Reshaping a nanobody against a SWIM-type domain protein

An arginine projects from a helix near the beginning of this SWIM-type domain-containing protein, offering a long stem to pack against and a charged tip for hydrogen bonds. It formed part of the site targeted by the nanobody followed here.

Target sequence: MSMNKISWKTRRKAYWLFKNGKVKKEIESPKRIHFTILNDTEDKQVMYDKNKDSWSCDCRYYALKLKDCSHILASKLFMEEEENAG

Starting nanobody: EVQLVESGGGLVQPGGSLRLSCAASGFTFSIAIMSWVRQAPGKGLEWVATIDAALGMEYYVDSVKGRFTISRDNAKKSLYLQMNSLRAEDTAVYYCARIRRLGGGPYDLDAISHRGQGTLVTVSS

Backbone model:
């Protein structure tokens, strides 16, 4: 089943979060990585499950749609850059 | 250790089709930026296509648009290039490449962090 196409607005917001230092890696364990996405009103929590290769977020968009929100995308950008920096 | 292994090259007639595969390991494939690049005999390296898995975006050099399709399978950690309507000028060694995000863009050859050994595609009568 094809995943839904990510909107331009969602990509733009994710890139802004990533470039402006809003993604913080909190905890990495053998099975999971946890990120906080800084927000003026309420920070969001993103989790990556290494075994399932799956992402989740506690934001309302993700809870309702089960699709990559800007918070998840920003965390992916952060992780990809960190992993491919060396 | 990052490993990229290309396969699927061969001899094909003009107008024919060929599907290249790249088996990837040693990194988180599902968020990676991956490219196909090629080197024709006696020429420099040329960018062909890029898929940015994290953003879900795909890019092609103008000369292959409408003929080539880049795709991926996260479960198999595999990258593909479907090549249709092949022409003699498509003859080259094709390489699977992993790309750094903080480069000059999806076509930037200087952003390649890892590259496989290549698979030869020959388009000839």
């Amino acid at each position: 089943m094809s995943m839904n196409k990510i909107s331009w607005k969602t990509r733009r917001k994710a890139y802004w979060l990533f470039k402006n230092g809003k993604v913080k890696k909190e905890i990495e364990s053998p099975k999971r990585i946890h990120f906080t996405i800084l927000n003026d009103t309420e920070d969001k929590q993103v989790m990556y499950d290494k075994n399932k290769d799956s992402w989740s977020c506690d934001c309302r968009y993700y809870a309702l749609k089960l699709k990559d929100c800007s918070h998840i995308l920003a965390s992916k950008l952060f992780m990809e850059e960190e992993e491919n920096a060396g | 250790e990052v490993q990229l292994v290309e396969s699927g090259g061969g001899l094909v007639q003009p107008g024919g089709s060929l599907r290249l595969s790249c088996a990837a390991s040693g990194f988180t494939f599902s968020i990676a930026i991956m490219s196909w690049v090629r080197q024709a005999p006696g020429k420099g390296l040329e960018w062909v296509a890029t898929i940015d898995a994290a953003l879900g975006m795909e890019y092609y050099v103008d000369s292959v648009k409408g003929r080539f399709t880049i795709s991926r399978d996260n479960a198999k950690k595999s990258l593909y290039l479907q090549m249709n309507s092949l022409r003699a000028e498509d003859t080259a060694v094709y390489y699977c490449a992993r790309i750094r995000r903080l480069g000059g863009g999806p076509y930037d050859l200087d952003a390649i962090s890892h590259r496989g050994q290549g698979t030869l595609v020959t388009v000839s009568s």

All structures and outcomes here are computed predictions, untested by experiment. Numbering runs sequentially along each chain, without an antibody scheme.

At the start, the binder's CDR2 loop met that arginine, R11, while CDR1 and CDR3 gripped the target's helical stretch from K76 to N84. Every substitution was made in the binder, working from the current lead, the best design up to that point.

The first design combined A54S, L55F and M57L in CDR2. A54 had touched target K76, L55 had touched target L77 and hydrogen-bonded to R11 through its backbone, and M57 had rested on R11. The variant was predicted to bind about as well, so the starting design stayed. F55 gained contacts with target I6 and L73, and L57 with K5, but binder G56 and I99 lost backbone hydrogen bonds. The gains and losses may have cancelled.

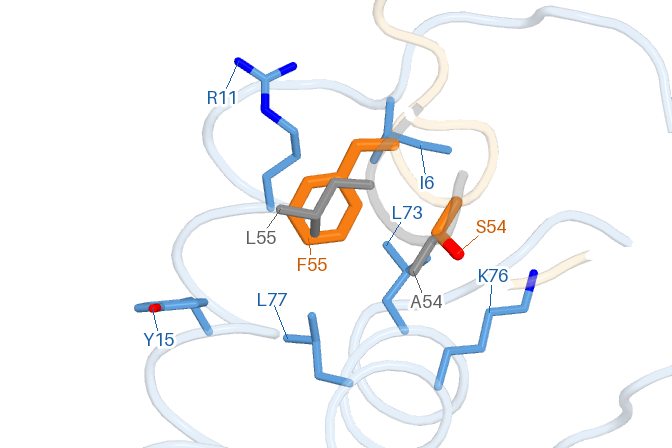
L55F and A54S, with old side chains gray, new ones orange, and target I6, R11, Y15, L73, K76 and L77 blue. Throughout, dashed lines are the polar contacts of just the one model drawn; the text follows the consensus of the predictions, so the two can differ.

A54K put a lysine in place of the alanine lying against target K76. Predicted binding was far weaker. No reliable pose emerged, though a long, positive side chain plausibly fitted badly beside another lysine.

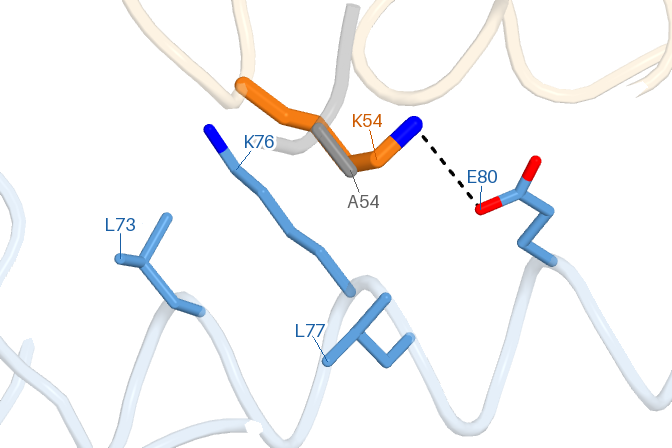
A54K beside target L73, K76, L77 and E80.

G104L gave a side chain to a CDR3 glycine that had no consistent target contact. The computed verdict was improved binding, and this became the current lead. L104 settled against target W8 and Y15. Covering those aromatic rings probably outweighed the loss of the salt bridge between binder R101 and target E80.

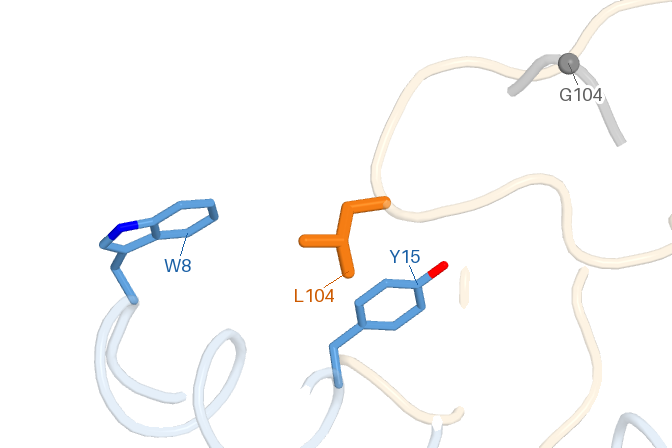
G104L near target W8 and Y15, with the old binder overlaid on the new pose.

R100T shortened a CDR3 arginine that only grazed target N84. The variant showed greatly reduced predicted binding and could not be placed with confidence. So slight a contact does not explain the drop; the arginine may have supported the loop's shape.

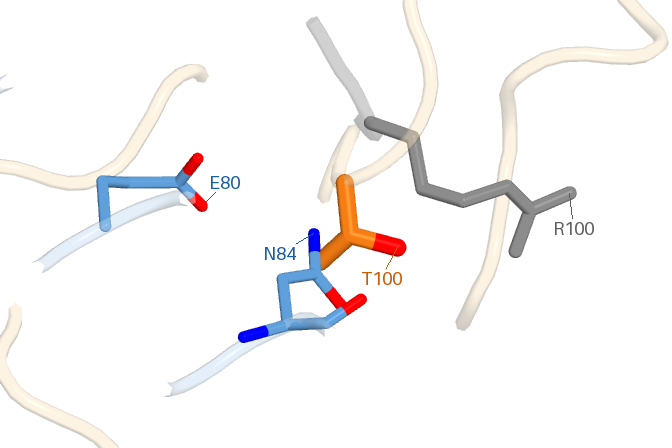
R100T overlaid on the earlier pose, near target E80 and N84.

S113T added a methyl group to the CDR3 serine that hydrogen-bonded to target N84. Modelled affinity fell sharply. T113 hardly reached N84, and binder R98 and I99 lost their contacts with it too, although the R101 salt bridge returned. The branched side chain may have disturbed the fit around N84.

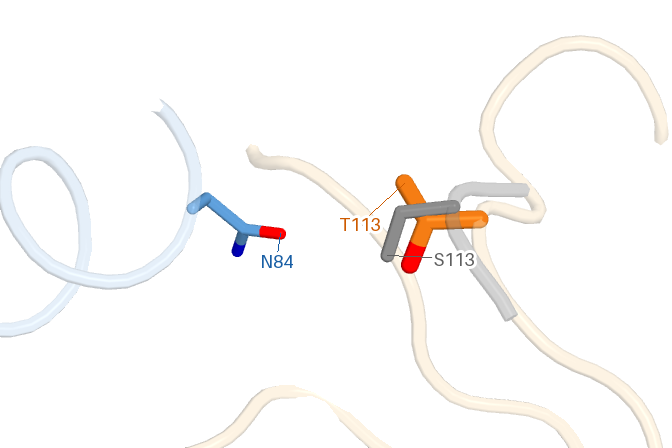
S113T beside target N84.

I33L reshaped a CDR1 side chain that just brushed target E80. The interface was predicted to bind much as before, and the lead kept isoleucine. Leucine made the same marginal contact, suggesting that the branch point mattered little here.

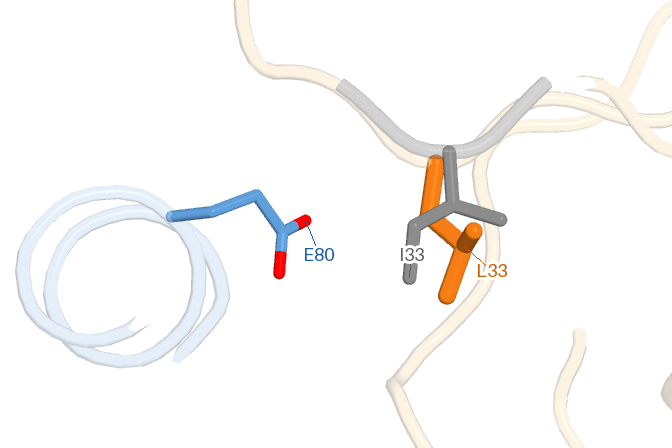
I33L beside target E80.

A32R enlarged the neighbouring CDR1 alanine, also at the fringe of target E80. Binding was expected to be far weaker, with no trustworthy pose. Arginine can pair with glutamate, but there may have been too little room for it here.

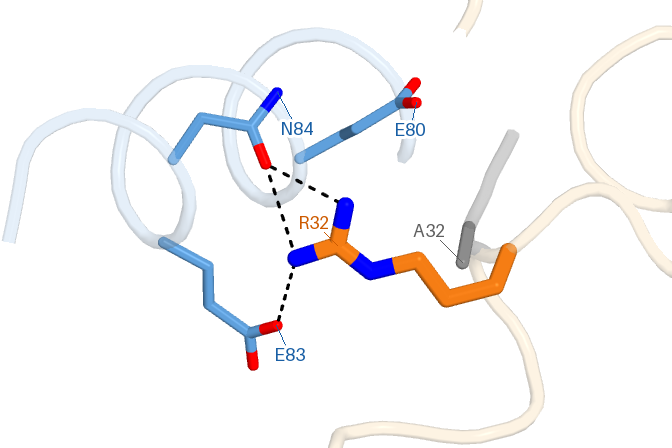
A32R near target E80, E83 and N84.

A54L replaced the alanine against target K76 with a larger, uncharged residue. The computed verdict was worsened binding. L54 added contacts with target L73 and L77, but binder L55 came off L77, M57 off R11, and L104 off Y15. With serine tolerated in combination and both lysine and leucine unfavorable, the position seemed to need a small residue.

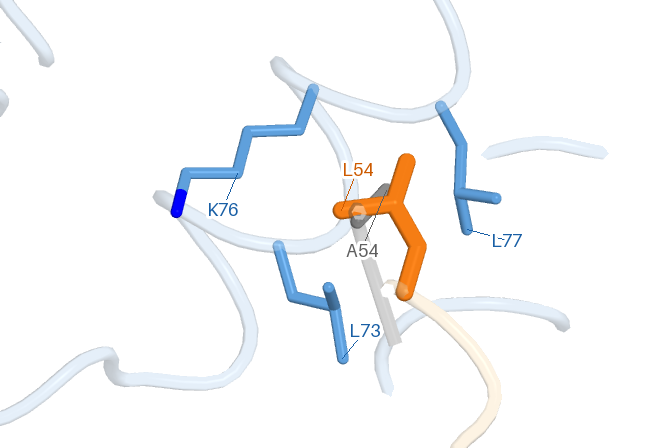
A54L beside target L73, K76 and L77.

G105I replaced a CDR3 glycine with no lasting hold on the target. The variant showed improved predicted binding and became the current lead. I105 made no steady contact either, so the contacts do not explain the gain. Isoleucine restricts the backbone more than glycine and might have steadied the loop beside binder L104.

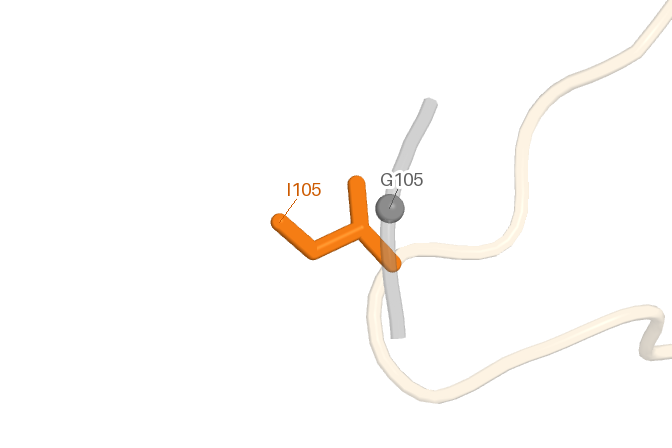
G105I, with no target residue close enough to draw.

S113T was then made in this lead, where the serine still hydrogen-bonded to target N84. Predicted affinity moved downward, though less steeply than before. This time threonine kept the bond and also packed against N84, leaving no obvious cause in the contacts. Both backgrounds favored serine.

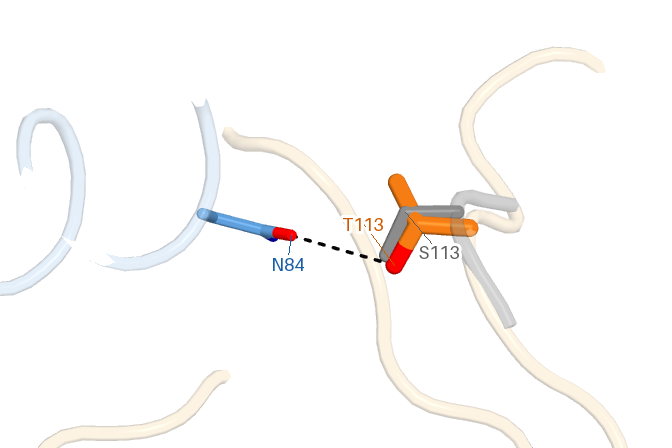
S113T and nearby target N84.

The next design combined I31E in CDR1 with G103V and L104F in CDR3. I31 had nestled among target W55, K76, M79 and E80, G103 had skimmed target Y15, and L104 had covered W8 and Y15. The variant was predicted to bind far worse and had no dependable pose. Burying a charge near target E80 could have been costly, but the substitutions were not separated.

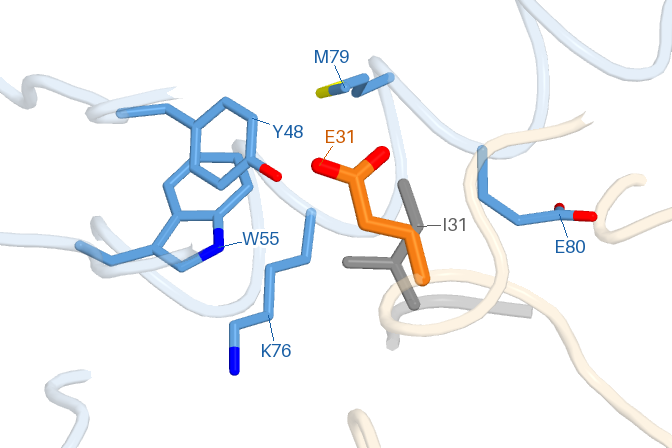
I31E overlaid on the earlier pose, among target Y48, W55, K76, M79 and E80.

E58I in CDR2 arrived with I99G and D108P in CDR3. E58 had touched target M3, the I99 backbone had hydrogen-bonded to target N84, and D108 had no regular partner on the target. Predicted binding was stronger, and all three entered the current lead.

I58 packed against target M1 and M3 and formed a backbone-to-backbone hydrogen bond with M1, while binder G56 formed one with M3. Binder I51 and I33 also gained packing, on target M3 and E80 respectively. G99 kept the N84 bond, P108 made no steady contact, and binder R98 lost its salt bridge to target E83. A hydrophobic residue plausibly suited the methionines better than glutamate did, though no single substitution can take the credit.

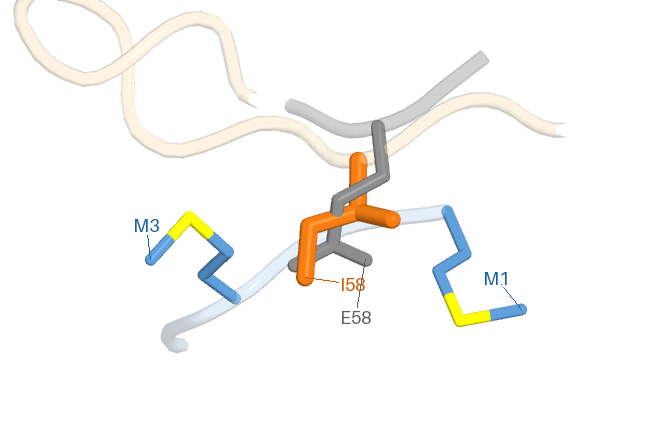
E58I beside target M1 and M3.

Y107I replaced a CDR3 tyrosine that lacked a stable target contact. Computed binding held roughly steady, and the lead was retained. I107 likewise found no partner, which may explain the tolerance, although binder I58 lost its packing on target M1.

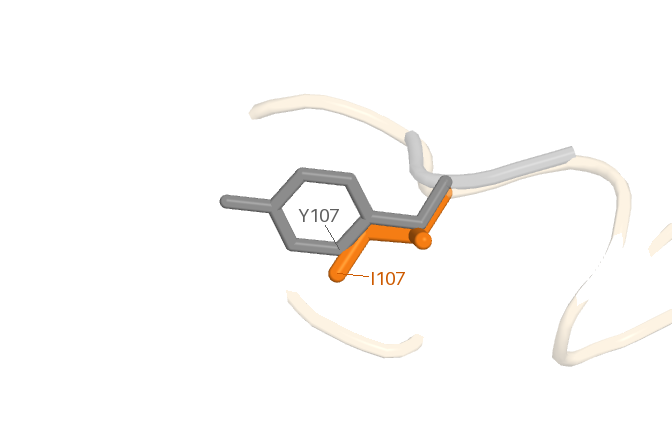
Y107I, with no target residue close enough to draw.

G56M, M57H and I58M rewrote a stretch of CDR2. The G56 backbone had bonded to target M3 and R11, M57 had touched target M1, S2, W8 and R11, and I58 had held M1 and M3. The variant showed greatly reduced predicted binding, without a convincing pose. Added bulk at 56 or a polar ring at 57 might have disrupted this close fit, but the individual effects are unknown.

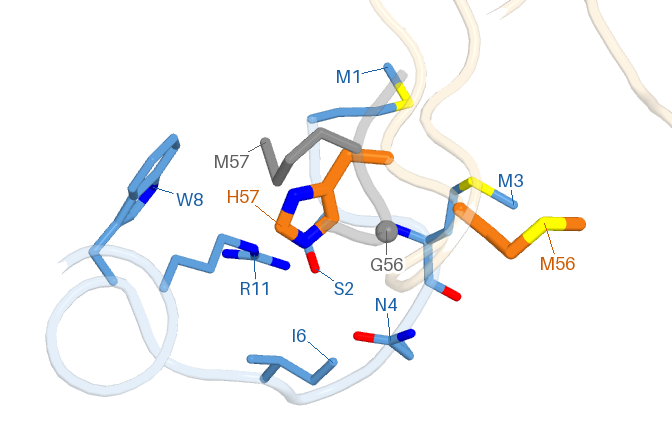
M57H and G56M overlaid on the earlier pose, near target M1, S2, M3, W8 and R11.

L104G removed the side chain lying on target W8 and Y15. Modelled affinity dropped steeply. Glycine made no steady contact, and CDR2 also lost interactions with target M1, M3 and L73. This reversal supported the idea that the leucine anchored the binder on the aromatic patch.

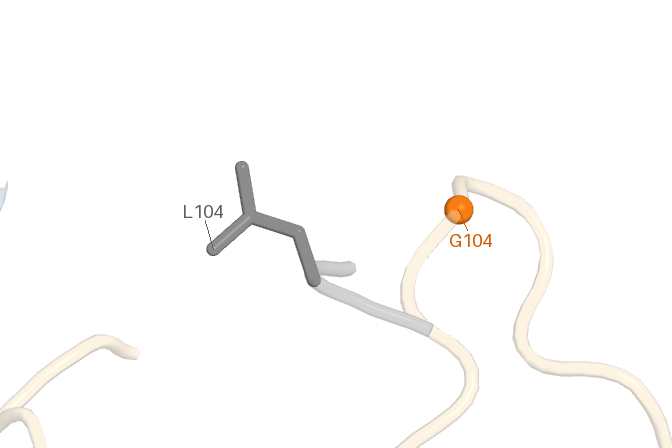
L104G, with the old binder overlaid on the new pose and no target residue close enough to draw.

I58V, G103W and S113Q came together. I58 had gripped target M1 and M3, G103 had grazed target Y15, and S113 had bonded to target N84. The interface was predicted to bind far worse, and its geometry was uncertain. Glutamine may have been too large where even threonine was unfavorable, though either other substitution could have contributed.

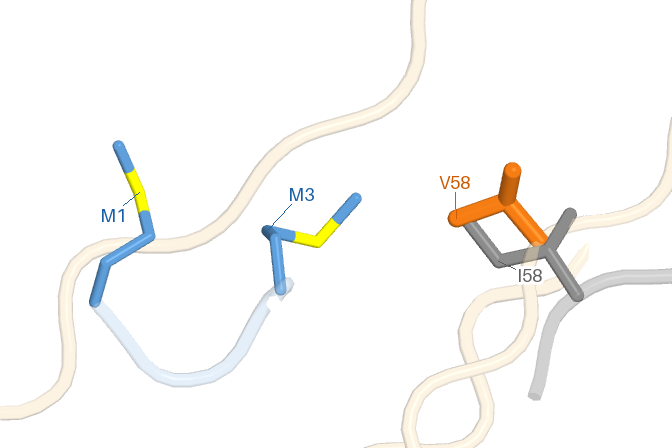
I58V beside target M1 and M3.

R100A trimmed the arginine at the edge of target N84. Predicted binding was weaker. Alanine still just brushed N84, while binder M57 lost its packing on target M1. The setback was milder than with threonine, but both suggested an indirect role for the arginine.

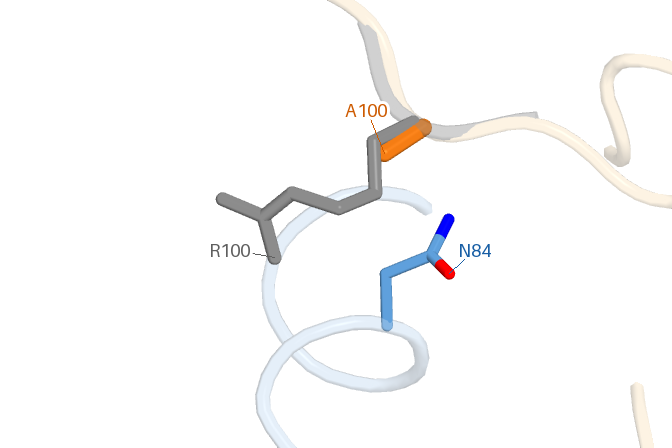
R100A beside target N84.

I31L moved the branch point of the side chain seated among target W55, K76, M79 and E80. The computed verdict was much worse binding. Leucine kept only K76 and M79, and despite some gains elsewhere, binder T28 left target M79 and S30 lost its hydrogen bond to target D53. This spot apparently selected for shape as well as hydrophobicity.

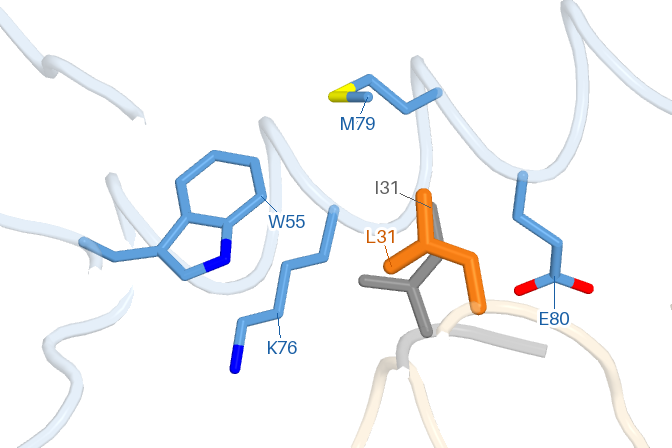
I31L among target W55, K76, M79 and E80.

Another design combined L55W, I58M and R101Y. L55 had bonded to target R11 and lain against L73 and L77, I58 had held target M1 and M3, and R101 had touched target L77 while pairing with E80. The variant showed far poorer predicted binding and gave no reliable pose. Crowding by tryptophan and loss of the salt bridge were both plausible causes, but neither was isolated.

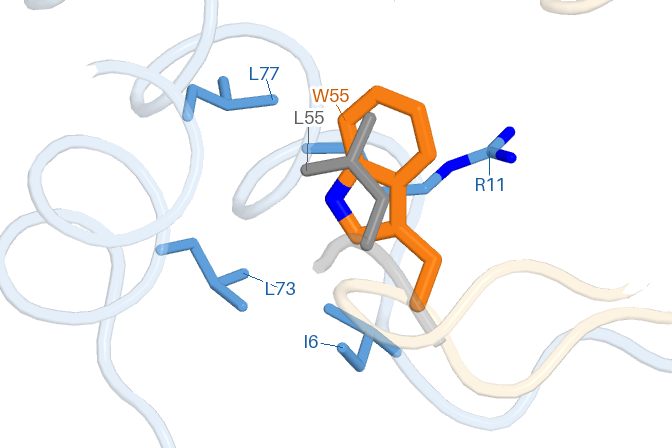
L55W near target I6, R11, L73 and L77.

The best design overall carried E58I, I99G, G104L, G105I and D108P. It was predicted to bind far better than the starting nanobody, with a confidently modelled interface.

Final sequence: EVQLVESGGGLVQPGGSLRLSCAASGFTFSIAIMSWVRQAPGKGLEWVATIDAALGMIYYVDSVKGRFTISRDNAKKSLYLQMNSLRAEDTAVYYCARGRRLGLIPYPLDAISHRGQGTLVTVSS

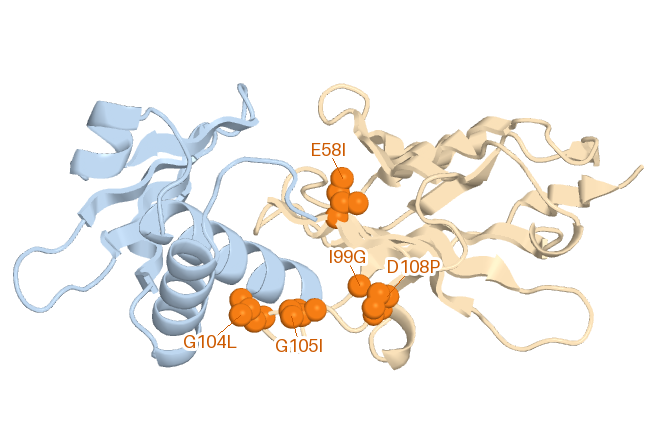
The final complex, with the target pale blue, the binder pale orange and side chains that differ from the start as orange spheres.

Against this target, the predictions favor well-fitted hydrophobic side chains: leucine at binder position 104 on target W8 and Y15, and isoleucine at 31 among target W55, K76, M79 and E80. In CDR2, they favor a small residue at 54, followed by L55 against target L73 and L77, then G56, M57 and I58 along target R11 and the N-terminal methionines. The evidence for positions 55 to 58 came only from combined substitutions.

The favored interface also keeps polar links from binder T28 to target E83, S30 to D53, R101 to E80, and both S113 and the backbone at 99 to N84. Binder R100 and I105 are preferred despite little or no direct contact. The predictions argue against bulk at binder position 54, arginine at 32, and stripping the side chain from 100 or 104. Even changes as modest as I31L and S113T are expected to weaken binding.